# Mutations in a nanobody against a Shewanella CesT family protein

The target was a Shewanella protein of the Tir chaperone (CesT) family.

Target sequence: MKNKKFTLLMMEFTQLVQGSSLLLDENHALLCDFDEMSCRIEDGVRVGLNDSILIMISMGGGPFQSEVALRINADFSLSSDGYIAQFQSEEYFFVRGIPLPEHPQALLKTLSNTLDIAKTLKQELSLHVAN

Starting nanobody, numbered sequentially: QVQLQESGGGLVQAGGSLRLSCAVSGITPGDYDMYWYRQAPGKQRELVAIITIGDTKWYADSAKGRFTISRDNTKNTVYLQMDNLKPEDTAVYYCNAASGDDFYWGQGTQVTVSS

A model of the two together, with the target as the first chain:
Amino acid sequence: MKNKKFTLLMMEFTQLVQGSSLLLDENHALLCDFDEMSCRIEDGVRVGLNDSILIMISMGGGPFQSEVALRINADFSLSSDGYIAQFQSEEYFFVRGIPLPEHPQALLKTLSNTLDIAKTLKQELSLHVAN
Amino acid sequence: QVQLQESGGGLVQAGGSLRLSCAVSGITPGDYDMYWYRQAPGKQRELVAIITIGDTKWYADSAKGRFTISRDNTKNTVYLQMDNLKPEDTAVYYCNAASGDDFYWGQGTQVTVSS
């Protein structure tokens, strides 16, 4: 019944932000766009994280170096409690698992912070793509 | 004591402009994510705009292209510039600061857009 708490939070969050991109997919993940960045929010239960959510921010598939991403992941002052990953595509994501927020404003605050981190990391990745 | 005080609301004709101000005391607004919300009679409160600590700005679809959020840390003030106003923008507008589990709200300022 963990899905009920997640689903209610996603519905309340959707009502709060009123974005047209707010859709739950077949895996009950919320897809949304914040300005220029695409965001996916999933129930952490799918990956064995009880009472948690995963926030995944797309940083694009630019000509980034995976070695730089690994160094960033080891630098907690840059990555905080998240990490840069690639999954099945060339796209780089900033991934963060957090406890399930108690209400939609708390989710919004955490998402805002996560977007700022992802933006900074994308800039850092971009500095190391040339030459 | 944290206090948020909105001002700049009023009556305006459709197509007009208003600038809302949120005067902040008791906190440093540059250390907080700052939000504008609005609530029309009989409707749920809805998010209008965000300016994050990192100066990332986000706008609800209804506001995108017409509204601009900004912050002046020397005046401890957050602004919402509203252009090309529509009757659907009629609402009480609230400023909000969030820190950890705490949320600070102003009393709101009325915006009325006549046709």
């Amino acid at each position: 019944m963990k899905n009920k708490k997640f689903t209610l939070l996603m519905m309340e969050f959707t009502q709060l932000v009123q974005g047209s991109s707010l859709l739950l997919d077949e895996n009950h993940a919320l897809l949304c766009d914040f300005d220029e960045m695409s965001c996916r929010i999933e129930d952490g239960v799918r990956v064995g994280l009880n009472d948690s959510i995963l926030i995944m921010i797309s940083m694009g598939g630019g000509p980034f170096q995976s070695e730089v991403a690994l160094r960033i992941n080891a630098d907690f002052s840059l990555s905080s409690d998240g990490y840069i990953a690639q999954f099945q595509s060339e796209e780089y994501f900033f991934v963060r698992g957090i406890p399930l927020p108690e209400h939609p404003q708390a989710l919004l605050k955490t998402l805002s912070n996560t977007l700022d981190i992802a933006k900074t990391l994308k800039q850092e990745l971009s500095l190391h793509v040339a030459n | 004591q944290v206090q948020l005080q909105e001002s700049g609301g009023g009556l305006v004709q459709a197509g007009g402009s208003l600038r809302l101000s949120c005067a902040v005391s008791g906190i440093t607004p540059g250390d907080y994510d700052m939000y504008w919300y609005r609530q029309a009679p009989g409707k749920q409160r809805e998010l209008v705009a965000i300016i994050t600590i990192g100066d990332t700005k986000w706008y609800a679809d209804s506001a995108k292209g017409r509204f601009t959020i900004s912050r002046d840390n020397t005046k401890n003030t957050v602004y919402l510039q509203m252009d090309n106003l529509k009757p659907e923008d009629t609402a009480v507008y609230y400023c909000n600061a969030a820190s950890g589990d705490d949320f600070y709200w102003g009393q709101g300022t009325q915006v009325t857009v006549s046709s």

All structures and binding effects here were predicted rather than measured, and may be mistaken.

## Tyrosine 35 to methionine and phenylalanine 103 to histidine

Changing binder tyrosine 35 to methionine and phenylalanine 103 to histidine was predicted to destabilize the complex greatly, so the starting design remained the reference. Tyr35 in CDR1 had rested against target Leu108, and Phe103 in CDR3 against target His103, Gln105 and Ala106. The variant could not be placed reliably, and the effects of its mutations could not be separated.

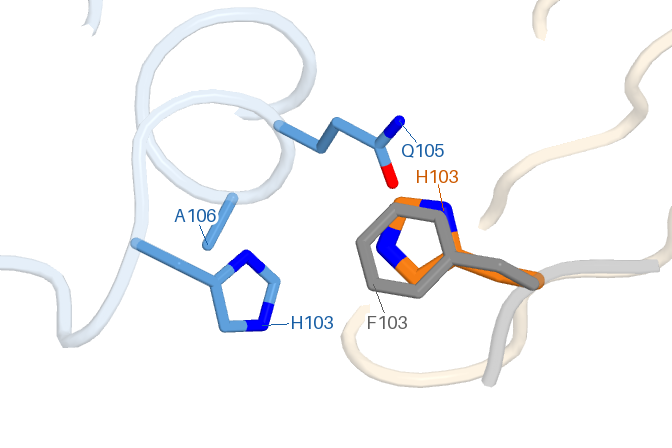
Phenylalanine 103 to histidine, overlaid on the reference pose, with the old side chain gray, the new one orange, and target His103, Gln105 and Ala106 blue. These views use one predicted model apiece and draw its polar contacts as dashes; only those that persist from model to model count as bonds in the text.

## Phenylalanine 103 to glutamate

The modelled interface deteriorated sharply on mutating phenylalanine 103 to glutamate, and the variant was dropped. No dependable pose emerged. A carboxylate is costly to remove from water and probably could not replace the ring against target Gln105 and Ala106.

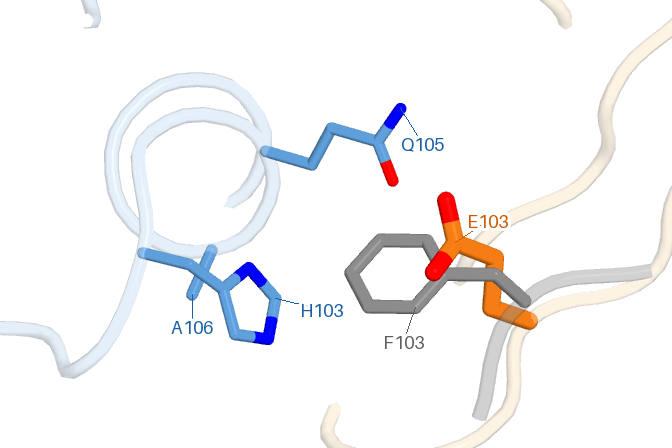
Phenylalanine 103 to glutamate, overlaid on the reference pose near target His103, Gln105 and Ala106.

## Glycine 54 to glutamate and alanine 98 to aspartate

Together, glycine 54 to glutamate and alanine 98 to aspartate were predicted to be strongly destabilizing, and neither was kept. In CDR2, the Gly54 backbone had hydrogen-bonded to target Asp116, while Ala98 in CDR3 had touched target Lys109. Repulsion between Glu54 and Asp116 was a plausible cause, although the variant's pose was uncertain.

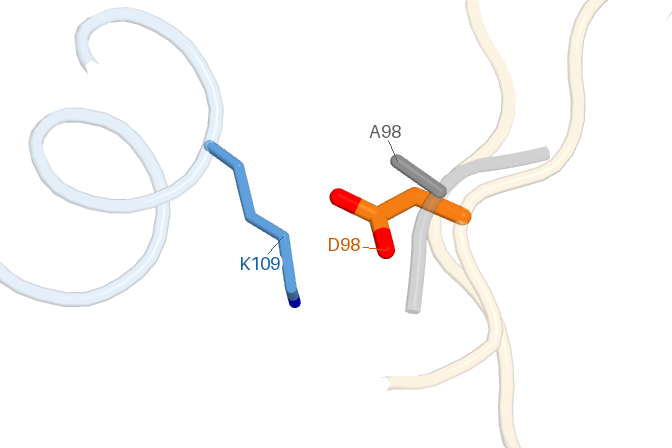
Alanine 98 to aspartate, overlaid on the reference pose beside target Lys109.

## Isoleucine 53 to tyrosine and tryptophan 58 to leucine

With the CDR2 mutations isoleucine 53 to tyrosine and tryptophan 58 to leucine, the modelled interface deteriorated severely, and the reference stood. Ile53 had only grazed target Asp116, whereas Trp58 had lain against target Phe34 and Asp35. Losing the broad indole may have mattered more, but no trustworthy pose showed this.

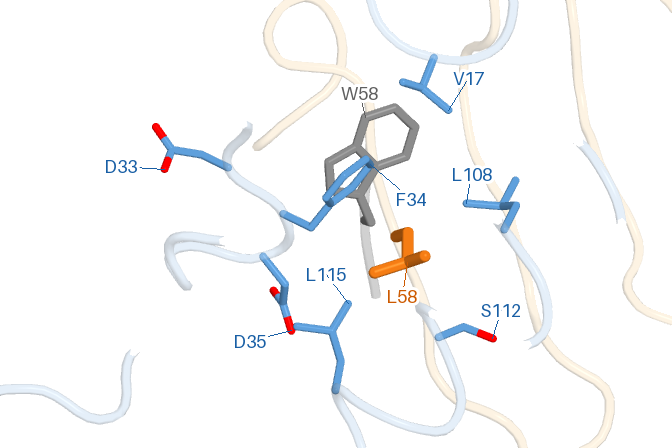
Tryptophan 58 to leucine, with target residues including Val17, Phe34 and Asp35.

## Tryptophan 58 to methionine

Mutating tryptophan 58 to methionine was predicted to destabilize the complex, so tryptophan stayed. The new contacts were unresolved. Methionine is hydrophobic, but its thin, flexible chain probably covered target Phe34 less well than a flat ring.

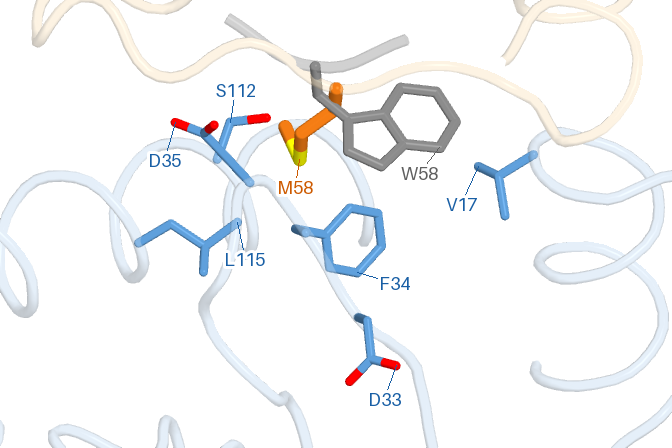
Tryptophan 58 to methionine, near target Val17, Phe34 and Asp35.

## Isoleucine 53 to tryptophan and glycine 54 to aspartate

Combining isoleucine 53 to tryptophan with glycine 54 to aspartate made the modelled interface deteriorate greatly, and both were discarded. These positions had bordered target Asp116. Added bulk, like-charge repulsion or strain from replacing a flexible glycine could each have contributed, and no reliable pose distinguished them.

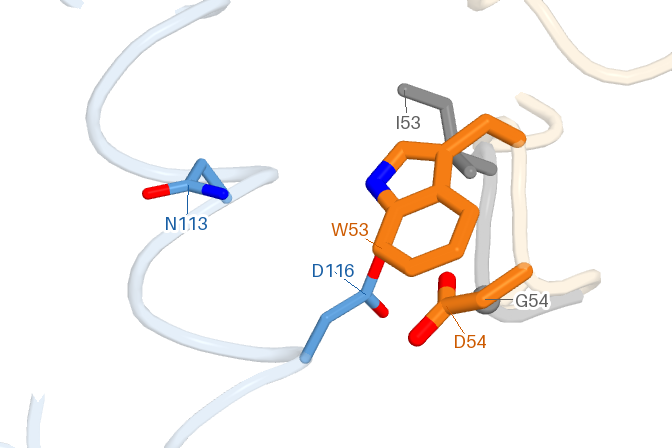
Isoleucine 53 to tryptophan and glycine 54 to aspartate, overlaid on the reference pose near target Asn113 and Asp116.

## Phenylalanine 103 to histidine

On its own, phenylalanine 103 to histidine brought a large predicted destabilization and was not retained. Its binding geometry remained undefined. Histidine is aromatic but smaller and more polar, so this result and that of glutamate suggested that the patch around target Gln105 preferred a nonpolar ring.

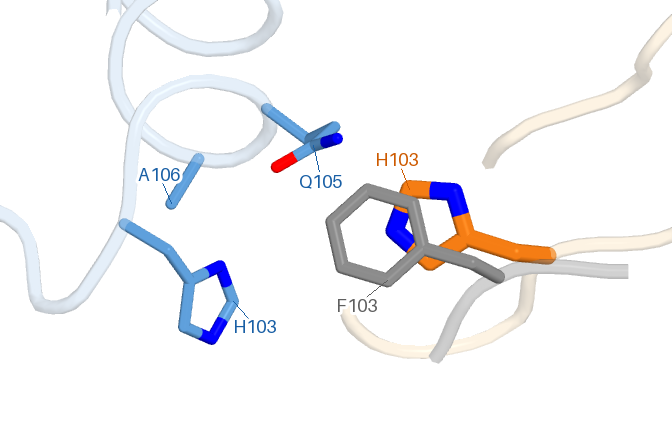
Phenylalanine 103 to histidine, beside target His103, Gln105 and Ala106.

## Tryptophan 58 to phenylalanine and phenylalanine 103 to tyrosine

The pairing of tryptophan 58 to phenylalanine with phenylalanine 103 to tyrosine was predicted to destabilize the complex severely, leaving the reference unchanged. No convincing pose was found. Aromaticity alone seemed insufficient: the smaller ring by target Phe34, the added hydroxyl near target Gln105, or both may have fitted poorly.

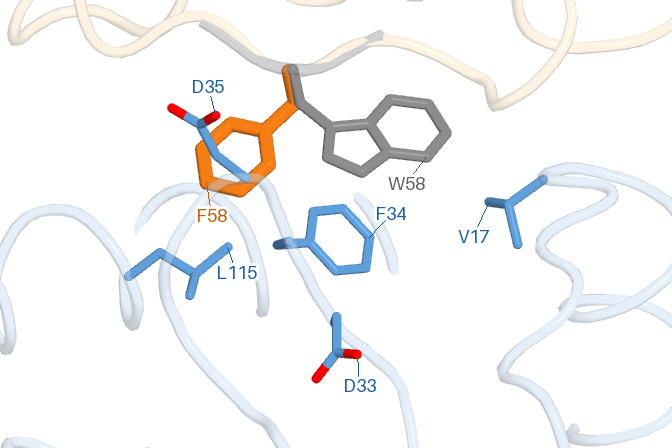
Tryptophan 58 to phenylalanine, overlaid on the reference pose near target Val17, Phe34 and Asp35.

## Tyrosine 35 to methionine and tryptophan 58 to threonine

After tyrosine 35 to methionine and tryptophan 58 to threonine, the modelled interface deteriorated steeply, and the variant was set aside. It lacked the rings that had met target Leu108 and Phe34, which may explain why it could not be positioned with confidence.

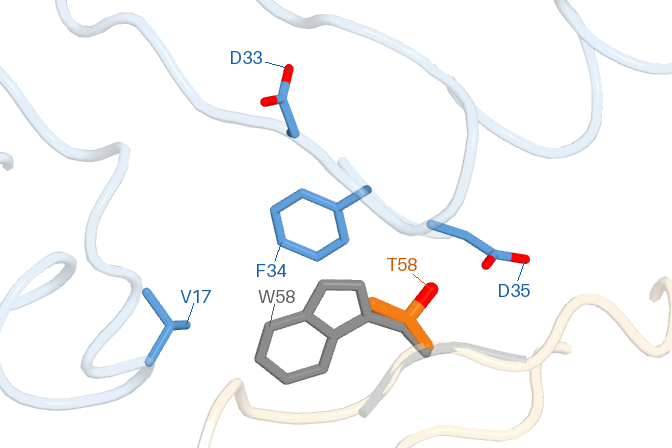
Tryptophan 58 to threonine, overlaid on the reference pose near target Val17, Asp33, Phe34 and Asp35.

## Aspartate 33 to tryptophan

Changing binder aspartate 33 to tryptophan was predicted to stabilize the complex greatly, and this variant became the reference. The CDR1 aspartate had held its negative charge close to target Asp116. Tryptophan instead hydrogen-bonded to that carboxylate and lay along target Lys109, Ser112 and Asn113. The gain probably combined relief of repulsion with fuller coverage of the helix.

CDR2 adjusted as well. Ile50 reached target Phe34, and the backbones of Ile53 and Gly54 gained hydrogen bonds to target Asp116 and Lys119, respectively. Binder Thr52 lost its packing against Asp116, and Thr56 its hydrogen bond to that residue.

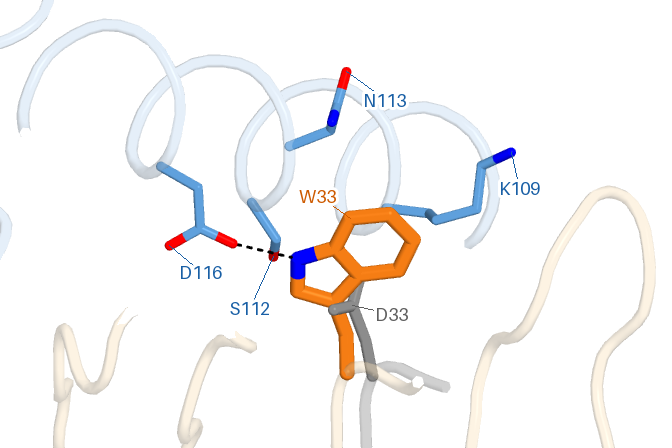
Aspartate 33 to tryptophan, with target Lys109, Ser112, Asn113 and Asp116.

## Tryptophan 58 to leucine

In the Trp33 background, tryptophan 58 to leucine caused the modelled interface to deteriorate sharply and was rejected. The indole had contacted target Val17 and Phe34, while leucine gave no credible pose. As with methionine, a smaller hydrophobic group apparently could not span this surface.

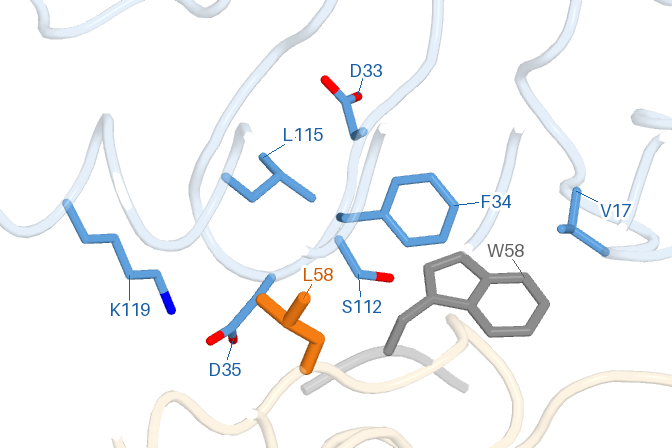
Tryptophan 58 to leucine, with target residues including Val17, Phe34 and Leu115.

## Threonine 56 to isoleucine

The modelled interface improved with threonine 56 to isoleucine, which joined Trp33 in the reference. This CDR2 threonine had touched target Asp35. Isoleucine kept that contact and extended to target Phe34, Leu115 and Lys119. Nonpolar packing there seemingly outweighed the loss of a salt bridge between binder Asp101 and target Lys109.

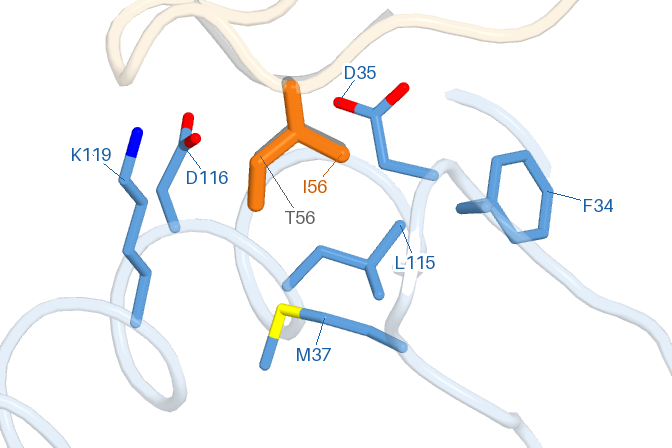
Threonine 56 to isoleucine, among target Phe34, Asp35, Leu115 and Lys119.

## Glycine 54 to leucine

Mutating glycine 54 to leucine left predicted stability essentially unchanged, so glycine was retained. The backbone hydrogen bonds to target Asp116 and Lys119 persisted, leucine leaned against both residues, and binder Thr52 regained packing with Asp116. The contacts did not explain the absence of a gain.

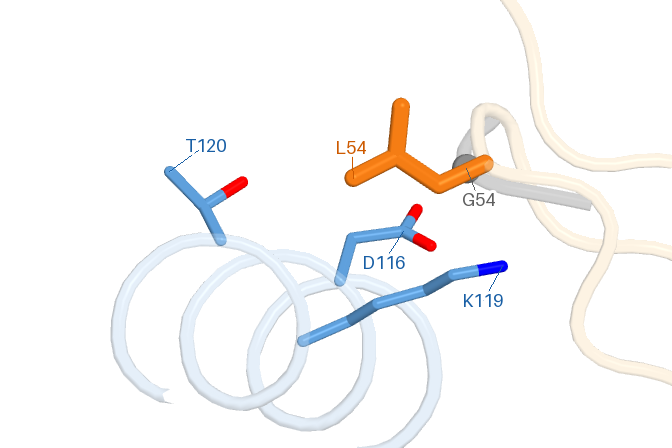
Glycine 54 to leucine, beside target Asp116, Lys119 and Thr120.

## Isoleucine 50 to leucine and glycine 100 to threonine

Isoleucine 50 to leucine and glycine 100 to threonine were jointly predicted to stabilize the complex, and both entered the reference. In CDR2, Leu50 kept contact with target Phe34 but lost Leu108. In CDR3, Thr100 preserved a backbone hydrogen bond to target Lys109.

Elsewhere, binder Trp58 gained contact with target Gln18 and Leu22, and binder Thr52 packed against target Asp116, while framework Leu47 lost its packing against target Leu16. A subtle reseating may have produced the benefit, but neither mutation could be credited alone.

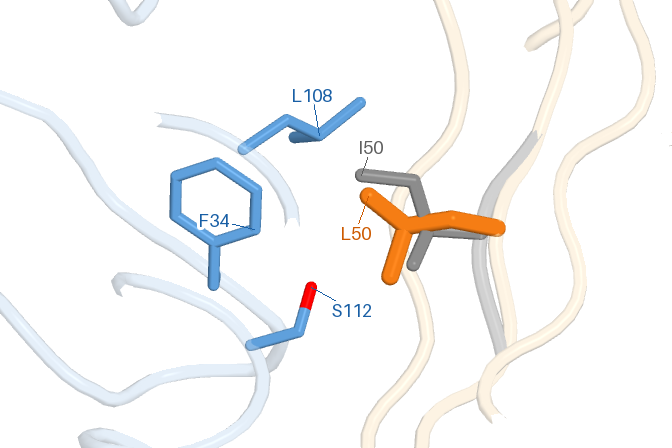
Isoleucine 50 to leucine, with target Phe34, Leu108 and Ser112.

## Glycine 54 to valine and threonine 100 to aspartate

With glycine 54 to valine and threonine 100 to aspartate, the modelled interface held roughly level, and neither was adopted. Val54 touched target Asp116 and Lys119 but kept a backbone hydrogen bond only to Lys119. Asp100 still bonded to target Lys109 through its backbone, without forming a salt bridge.

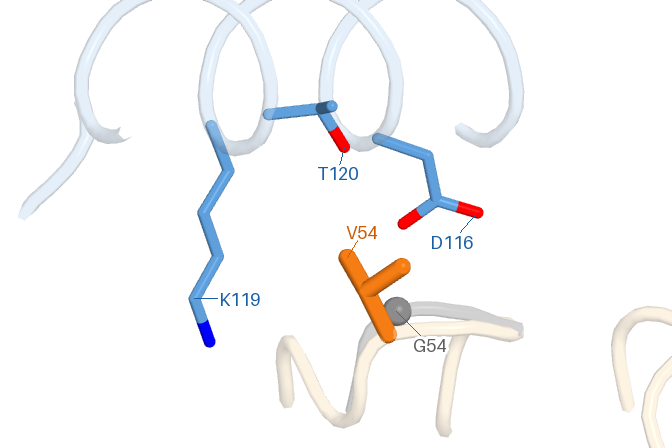
Glycine 54 to valine, beside target Asp116, Lys119 and Thr120.

## The resulting design

The best design carried aspartate 33 to tryptophan, isoleucine 50 to leucine, threonine 56 to isoleucine and glycine 100 to threonine. Its interface was modelled with confidence and was greatly improved over the start.

Final sequence: QVQLQESGGGLVQAGGSLRLSCAVSGITPGDYWMYWYRQAPGKQRELVALITIGDIKWYADSAKGRFTISRDNTKNTVYLQMDNLKPEDTAVYYCNAASTDDFYWGQGTQVTVSS

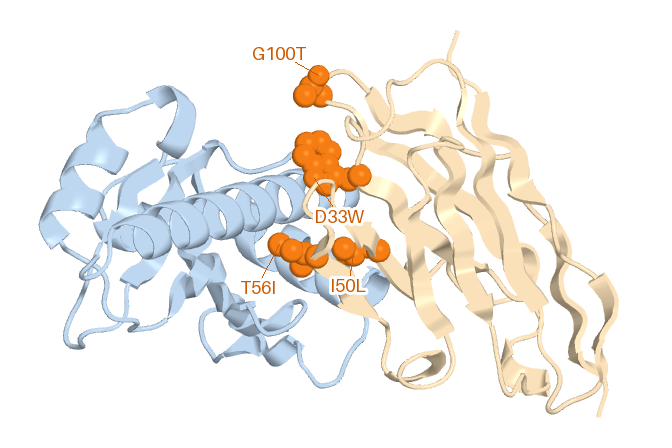
The final complex, with the target pale blue, the binder pale orange and the mutated side chains as orange spheres.

The predictions favored a binder that covered the target helix from Gln105 to Lys119 and the neighboring surface around Val17 and Phe34. Along the helix, they preferred tryptophan at binder position 33, offering a broad ring and a hydrogen-bond donor, and phenylalanine at 103. Around target Phe34, they preferred the full indole at 58 and a nonpolar isoleucine at 56, with Leu50 alongside. Binder Tyr35 and framework Tyr37, Leu47 and Asp61 also made contacts but were never varied alone.

Positions 54 and 100 bonded through their backbones and tolerated some substitution. The predictions disfavored smaller side chains at 58, polar replacements at 103 and an acid at 33 facing target Asp116. Acids at 54 were also suspect, although they appeared only alongside other mutations.